# Design review of an antibody Fv against a DUF4878 domain-containing protein

The target is a DUF4878 domain-containing protein from a Gammaproteobacteria bacterium.

Target sequence: MNDFRLVWVLGFFLLLGSCAGNSEKSSSFEKTMRTYEQVIRWGDLEKTNDFLKEPAKFSAARHEKLKKIQVIGYRVLSRTMTRKGMEQVVEIKYTKDASVVVRTITDVQEWNYDEDAERWYLASKVPDFK

Starting Fv, numbered sequentially along each chain: VH: QVQLKQSDAELVKPGASVKISCKASGYNVNTGEMHWVKQKPEQGLDWIGYIIIAVGLTKYNEKFKDKVTLTADKSSSTASMHLNSLTSEDSAVYFCKRQFNTYQYWGQGTTLTVSS VL: DILMTQSHKFMSTSVGDRVSITCKASQDVAFLVAWYQQKPGRSPKVLIYSADKRYTGVPDRFTGSGSGTDFTLTISNVQSEDLTDYFCQQYDIYPYTFGVGTKLELK

Predicted structure:
Amino acid sequence: MNDFRLVWVLGFFLLLGSCAGNSEKSSSFEKTMRTYEQVIRWGDLEKTNDFLKEPAKFSAARHEKLKKIQVIGYRVLSRTMTRKGMEQVVEIKYTKDASVVVRTITDVQEWNYDEDAERWYLASKVPDFK
Amino acid sequence: QVQLKQSDAELVKPGASVKISCKASGYNVNTGEMHWVKQKPEQGLDWIGYIIIAVGLTKYNEKFKDKVTLTADKSSSTASMHLNSLTSEDSAVYFCKRQFNTYQYWGQGTTLTVSS
Amino acid sequence: DILMTQSHKFMSTSVGDRVSITCKASQDVAFLVAWYQQKPGRSPKVLIYSADKRYTGVPDRFTGSGSGTDFTLTISNVQSEDLTDYFCQQYDIYPYTFGVGTKLELK
């Protein structure tokens, strides 16, 4: 108990705690962005729902539509700090129904940091692949 | 490192149009937001807008929307600002600035003089 | 548009002094304020971002503080090269806006 309280006092007492918190927040952002990209590129696109603060209810039609999408490119074009976190603009390239025709969307992603949960969540809508 | 080189100073007549360019060189130069800023003596700085070279996505300050058109050529990594219907109020130094997250790079500025 | 007000167009100081330059936003801009230094004939250089974060390579004598509407750039141990112009900028809400600047000059 005393050793645990010393750890908390040091973390609370030291400005290094704030610096470590900012570094951990930035590292957490990068990890979240890598995980999201992997979900978009290689994962089940329905798993983008795991990044929402309130999980979306997808219709059966939407589920079937997403199964036919193959993402072939994901390129971060900009990042801008916002009041609640970070905005990211991403170019996504994909094909549909095994077609060779490449389609491109510009996905404007709003990412918010929840200080209490210590995690990032997607505050914008997941992309609508047409 | 990223470097931004702007086109040379311009002396133009009222009513004309002008293009000011900003060529980016270095790493990943077609990404990021290429911002444009107007500086008049004693009046401070005005934010004009930005363009993302890779995709041509723009955001404008509404104040400049009818005066300015932002364009980009990703093959040459060049952003350009087109000003139309020039008046003496357009005389200023214009800067480009590349922004990605916290990273910034500024051009050297281009002086525009509109004189009869 | 958010007005960024720097109350002093000019401030006099001496080498070695501590000086504080203030900037007031017309509405809450959270922490999304940057401070710039500009020498005559040169482009602006960012000193501070996110109200209190020092940009890479900026000397420790420059510190930023504030949030919401009231922001301060403090220069401790003023050097002769610091006697130039300083601008605040908000980047919370479009259009981004700048203060008109404060010229720091020798007393």

Every structure and effect on binding here is a computed estimate, presumably reasonable but never measured.

1. The predicted effect of heavy-chain Glu33Gln, Val55Ile and Asn101Gly with light-chain Lys53Arg is detrimental, so the starting design remains the incumbent. Heavy-chain Gln33 keeps the hydrogen bond to target Thr80 but leaves Ser78, and heavy-chain Ile55 holds target Leu77 but loses Glu91. Heavy-chain Gly101 preserves the backbone bond to target Arg79. Light-chain Arg53 settles against target Asn22, but the pose shifts and light-chain Phe31 comes off target Met81. The lost packing may outweigh the gain.

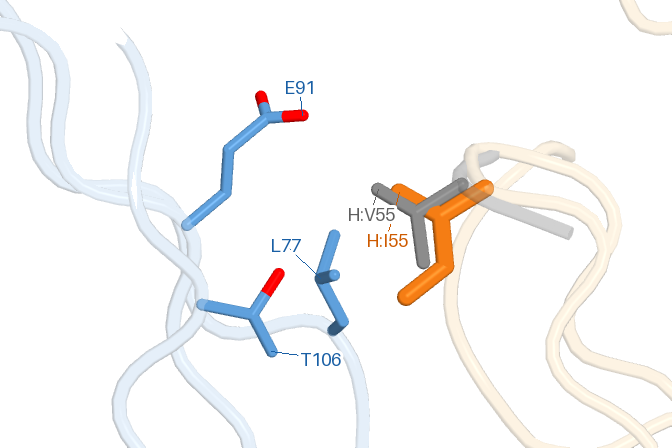
Heavy-chain Val55Ile, with the old side chain gray, the new one orange, and target Leu77, Glu91 and Thr106 blue. Dashes in these pictures mark polar contacts in a single prediction; some don't hold up in repeat predictions, and the text doesn't count them.

2. My expectation is that heavy-chain Ile52Met with light-chain Asp28Glu, Ala30Leu and Lys53Gly leaves binding about unchanged, and the incumbent stays. The Fv docks differently. Heavy-chain residue 52 moves from target Leu77 and Val89 to Gln70 and Ile72. Light-chain residues 28 and 30 abandon target Arg83, the first for a salt bridge with target Lys31, the second to lie against Lys31, Arg34 and Thr35. The tie therefore says little about the original site.

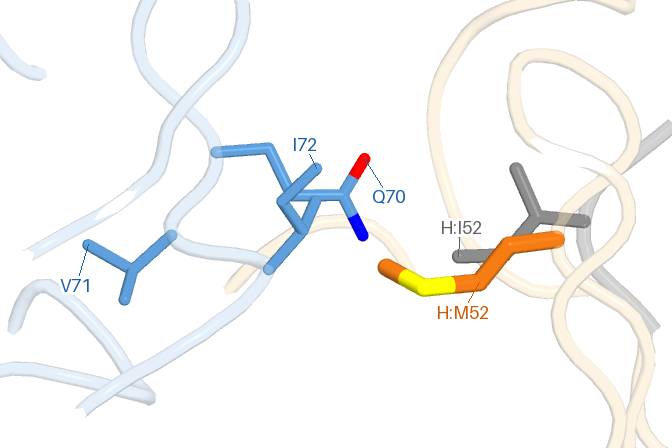
Heavy-chain Ile52Met with target Gln70, Val71 and Ile72, the old binder overlaid on the new pose.

3. When heavy-chain Tyr27Asn and light-chain Ile93Lys are introduced, the modelled complex is tighter, and this variant becomes the incumbent. Heavy-chain residue 27 has no persistent target contact before or after. Light-chain Lys93 brings a positive charge near target Arg83, which would ordinarily repel it. The contacts do not explain the gain.

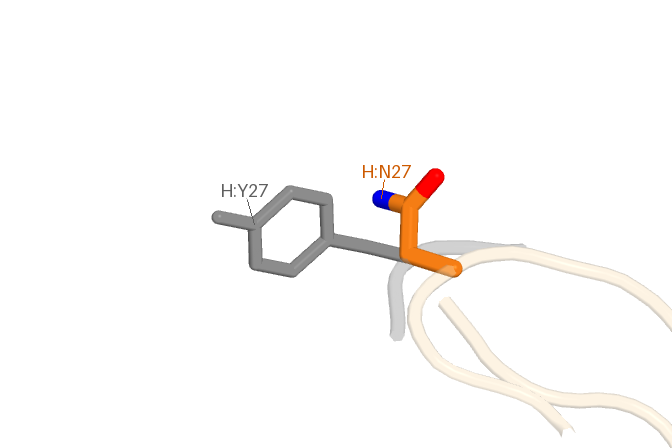
Heavy-chain Tyr27Asn, with no target residue near enough to draw.

4. With heavy-chain Glu33Gln, Val55Ile and Tyr103Leu and light-chain Lys53Arg in place, the binder is predicted to outperform the incumbent, and replaces it. Heavy-chain Gln33 again bonds to target Thr80 while leaving Ser78, and heavy-chain Ile55 stays on target Leu77. Light-chain Arg53 reaches target Asn22 and heavy-chain Asn101 gains target Met86, although heavy-chain Ile52 loosens from target Leu77. Three of these mutations featured in step 1. The difference could lie in keeping heavy-chain Asn101, in the step 3 background, or in heavy-chain Leu103, which makes no lasting contact.

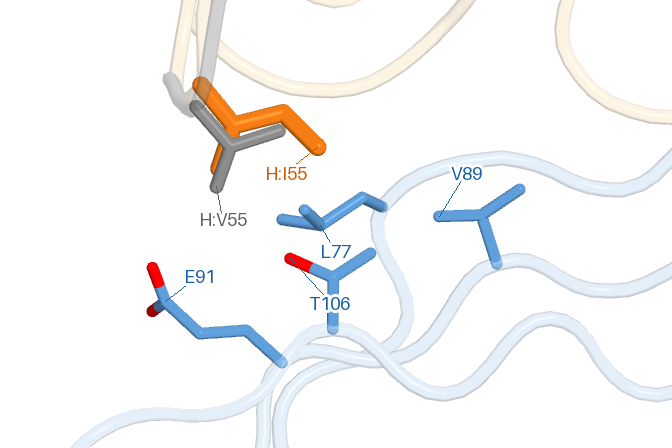
Heavy-chain Val55Ile with target Leu77, Val89, Glu91 and Thr106.

5. Carrying heavy-chain Thr31Tyr and Ile52Phe with light-chain Asp28Tyr and Phe31Trp, the binder falls far below the incumbent in predicted binding. No reliable pose emerges. In the incumbent, heavy-chain Thr31 rests on target Leu77 and light-chain Asp28 pairs with target Arg83. The larger aromatic side chains may crowd the interface, and tyrosine cannot supply that salt bridge.

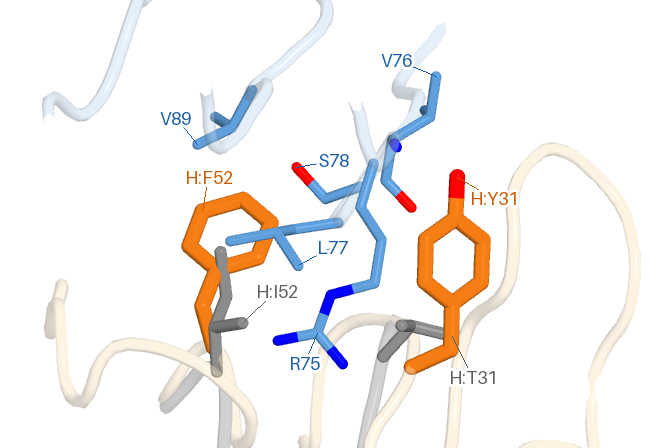
Heavy-chain Thr31Tyr and Ile52Phe overlaid on the earlier pose, with target Arg75 to Ser78 and Val89.

6. The computed effect of heavy-chain Thr102Ile and Leu103Tyr is roughly neutral, and neither is kept. Isoleucine packs against target Met81, which threonine only grazes, yet this hydrophobic contact brings no evident net benefit. The restored tyrosine, like the leucine, does not engage the target.

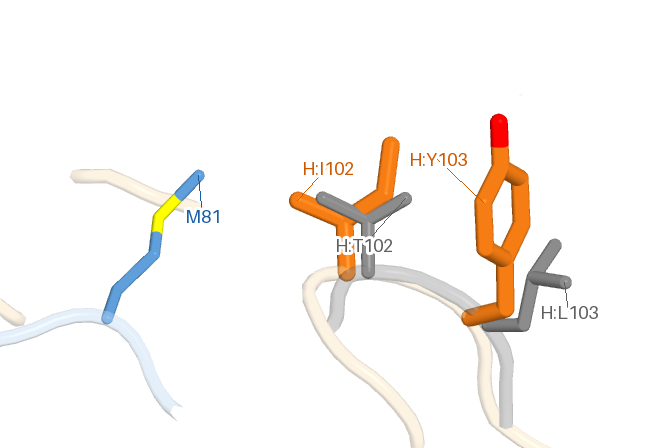
Heavy-chain Thr102Ile and Leu103Tyr with target Met81.

7. I expect heavy-chain Asn101Phe with light-chain Leu32Met, Asp52Tyr and Asp92Asn to weaken binding relative to the incumbent. Heavy-chain Phe101 keeps the asparagine's contacts and adds target Met81, while light-chain Tyr52 only brushes target Asn22. Target Arg83, however, loses its packing with light-chain residue 32 and its salt bridge with light-chain residue 92. That looser hold plausibly costs more than the ring adds.

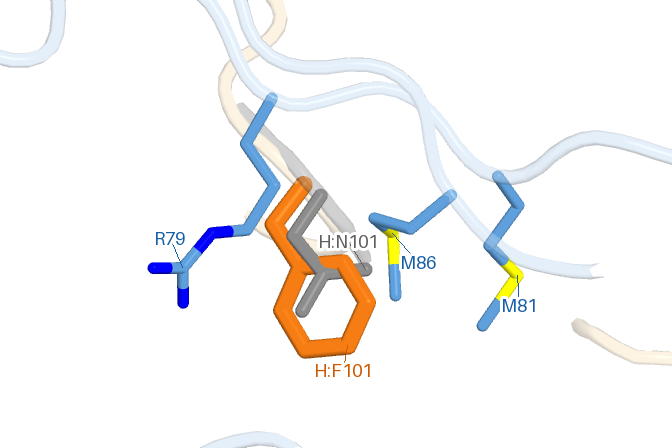
Heavy-chain Asn101Phe with target Arg79, Met81 and Met86.

8. When heavy-chain Gly32Pro and light-chain Asp28Glu, Tyr49Trp and Tyr91Gln are introduced, the predicted complex is far weaker than the incumbent's. Its pose is uncertain. Heavy-chain Gly32 normally bonds backbone to backbone with target Leu77, and proline, rigid and lacking an amide hydrogen, may prevent this. The light-chain mutations could also disturb contacts with target Arg83 and Met81.

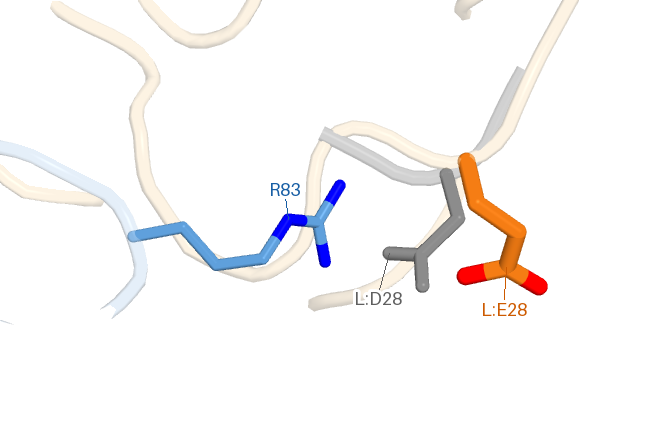
Light-chain Asp28Glu overlaid on the earlier pose, with target Arg83.

9. With heavy-chain Asn101Phe and light-chain Asp28Trp, Arg53Asn and Tyr96Ser in place, the binder is predicted to underperform the incumbent. In a shifted pose, the phenylalanine adds target Phe13, Thr80 and Met81. Light-chain Trp28 retains the backbone hydrogen bond to target Arg83 without the salt bridge, light-chain Asn53 leaves target Asn22, and heavy-chain Gln33 loses its bond to target Thr80. Extra packing again seems a poor exchange for polar pairing.

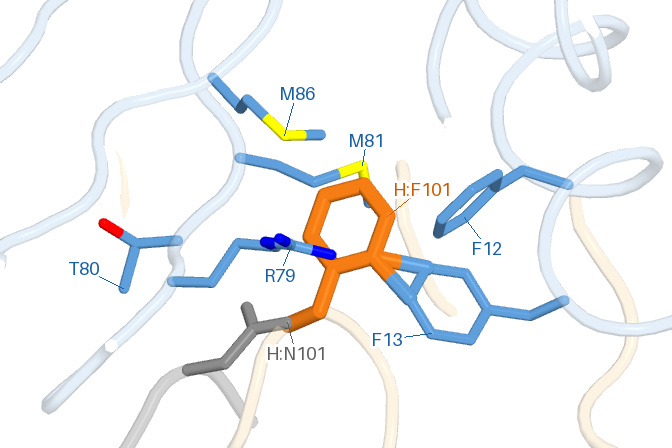
Heavy-chain Asn101Phe with target Phe13, Arg79, Thr80, Met81 and Met86.

10. The binder carrying heavy-chain Phe100Leu and Asn101Tyr trails the incumbent by a wide predicted margin. Tyrosine preserves the asparagine's contacts with target Arg79 and Met86, whereas leucine gives up the phenylalanine's packing across target Val76, Ser78 and Arg79. Losing that broad ring is the likelier cause, though neither mutation is tested alone.

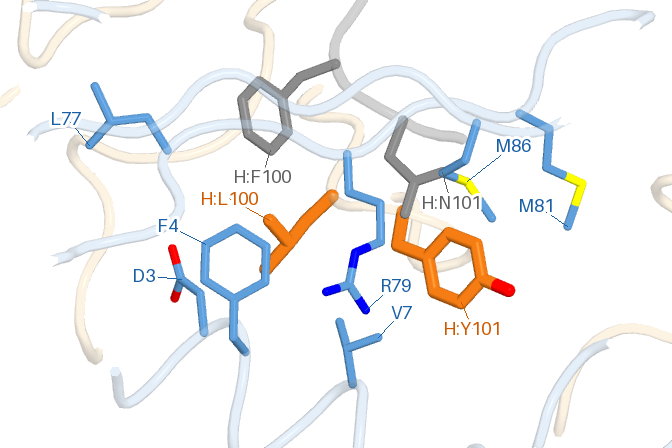
Heavy-chain Phe100Leu and Asn101Tyr with target residues including Leu77, Arg79, Met81 and Met86.

11. The modelled effect of heavy-chain Ile52Val and Asn101Asp with light-chain Tyr49Trp and Ser50Arg is strongly detrimental, and the incumbent stands. Heavy-chain Asp101 keeps target Arg79 but loses Met86 and sits near acidic Glu30. Both new light-chain residues lie against target Met81, but the arginine approaches target Lys25. Heavy-chain Val52 remains marginal, while heavy-chain Ala54 replaces Thr31 on target Leu77. Repulsion between like charges is a plausible explanation.

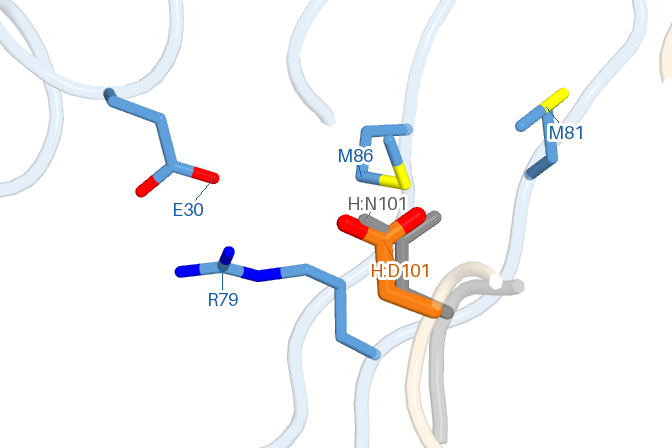
Heavy-chain Asn101Asp with target Glu30, Arg79, Met81 and Met86.

12. My expectation is that heavy-chain Gln33Arg and Leu57Met greatly weaken the incumbent's binding. The arginine trades the hydrogen bond with target Thr80 for one to the Val71 backbone, close to positively charged target Arg41. The methionine merely skims target Ile72. As the pose shifts, packing is lost at target Leu77, Met86 and Arg83, suggesting that a long cation fits poorly here.

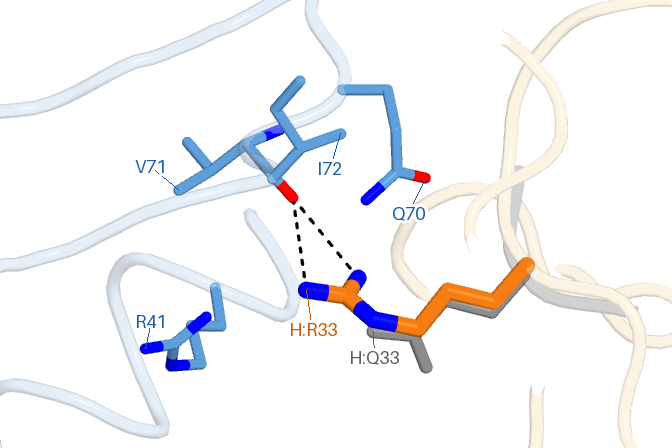
Heavy-chain Gln33Arg with target Arg41 and Gln70 to Ile72, the old binder overlaid on the new pose.

13. When light-chain Asp28Asn, Leu32Gln, Tyr49Lys and Lys93Tyr are introduced, the computed complex is much weaker than the incumbent's. The Fv cannot be placed reliably. The mutations remove an acidic partner of target Arg83 and put strongly polar groups where leucine and tyrosine cover target Met81. Either change could contribute.

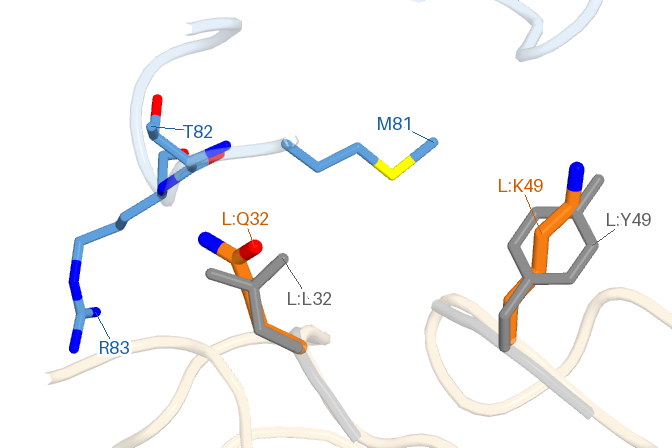
Light-chain Leu32Gln and Tyr49Lys overlaid on the earlier pose, with target Met81, Thr82 and Arg83.

14. With heavy-chain Gly32Leu and Ile55Val in place, predicted binding falls far short of the incumbent's. No dependable pose is found. Valine already sits against target Leu77 in earlier incumbents, so suspicion falls on the new leucine, whose bulk may obstruct the glycine's backbone pairing with that same residue.

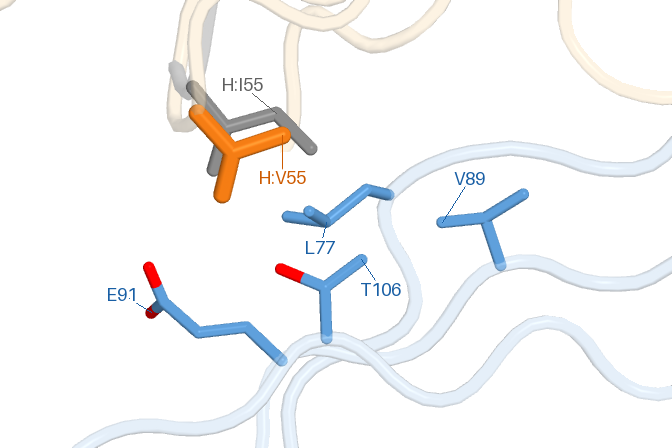
Heavy-chain Ile55Val with target Leu77, Val89, Glu91 and Thr106.

15. Carrying heavy-chain Ile52Met with light-chain Asp28Gly, Leu32Val and Ser50Gly, the Fv is expected to bind far less well than the incumbent. Its docking is unresolved. Light-chain Gly28 cannot form a salt bridge with target Arg83, and the shorter valine may fail to span target Met81 to Arg83. The other mutated positions contribute only glancing contacts in the incumbent.

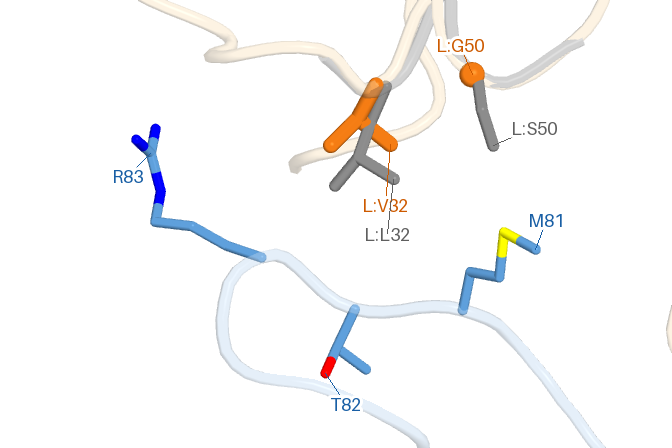
Light-chain Leu32Val and Ser50Gly overlaid on the earlier pose, with target Met81, Thr82 and Arg83.

16. The predicted effect of heavy-chain Gly32Leu with light-chain Arg53Leu, Tyr91Phe and Asp92Gln is severely detrimental, leaving the incumbent in place. As in step 14, replacing the glycine coincides with an unreliable pose. Removing the arginine that meets target Asn22 and an aspartate that pairs with target Arg83 may add to the damage.

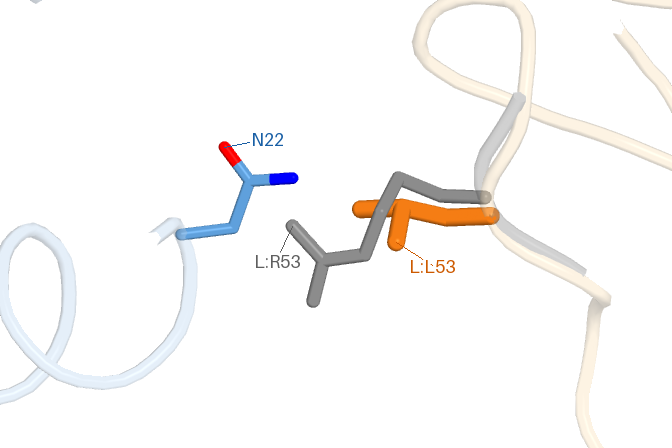
Light-chain Arg53Leu overlaid on the earlier pose, with target Asn22.

The best design comes from step 4 and carries heavy-chain Tyr27Asn, Glu33Gln, Val55Ile and Tyr103Leu with light-chain Lys53Arg and Ile93Lys. It is predicted to bind far better than the start, with moderate confidence in its interface.

Final sequence: VH: QVQLKQSDAELVKPGASVKISCKASGNNVNTGQMHWVKQKPEQGLDWIGYIIIAIGLTKYNEKFKDKVTLTADKSSSTASMHLNSLTSEDSAVYFCKRQFNTLQYWGQGTTLTVSS VL: DILMTQSHKFMSTSVGDRVSITCKASQDVAFLVAWYQQKPGRSPKVLIYSADRRYTGVPDRFTGSGSGTDFTLTISNVQSEDLTDYFCQQYDKYPYTFGVGTKLELK

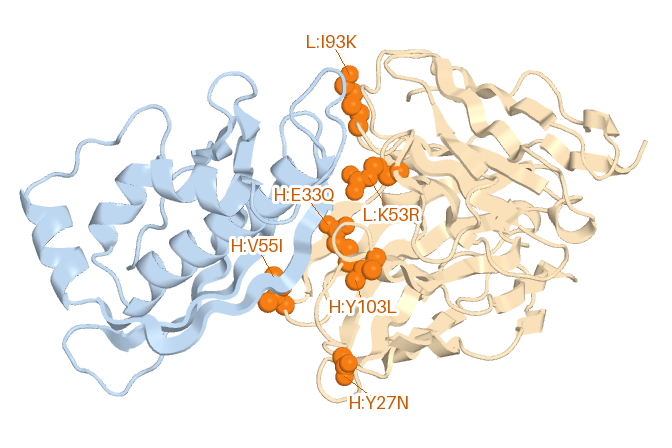
The whole final complex, with the target pale blue, the binder pale orange and side chains that differ from the start as orange spheres.

The predictions favor a binder that follows the target strand from Val76 to Met81 and holds Arg83 in the loop beyond. Every step combines mutations, so individual preferences are inferences. On the heavy chain, they point to Gly32 and Asn101 for backbone pairing with target Leu77 and Arg79. They also favor an aromatic ring at heavy-chain position 100, a hydrogen-bonding glutamine at 33 for target Thr80, and a branched hydrophobe at 55 for target Leu77.

On the light chain, they favor aspartates at 28 and 92 for target Arg83, leucine at 32 and tyrosine at 49 over target Met81, and arginine at 53 beside target Asn22. They weigh against replacing heavy-chain Gly32 or Phe100, placing arginine at heavy-chain 33 or light-chain 50, putting an acid at heavy-chain 101, and trading the salt bridges to target Arg83 for more hydrophobic contact.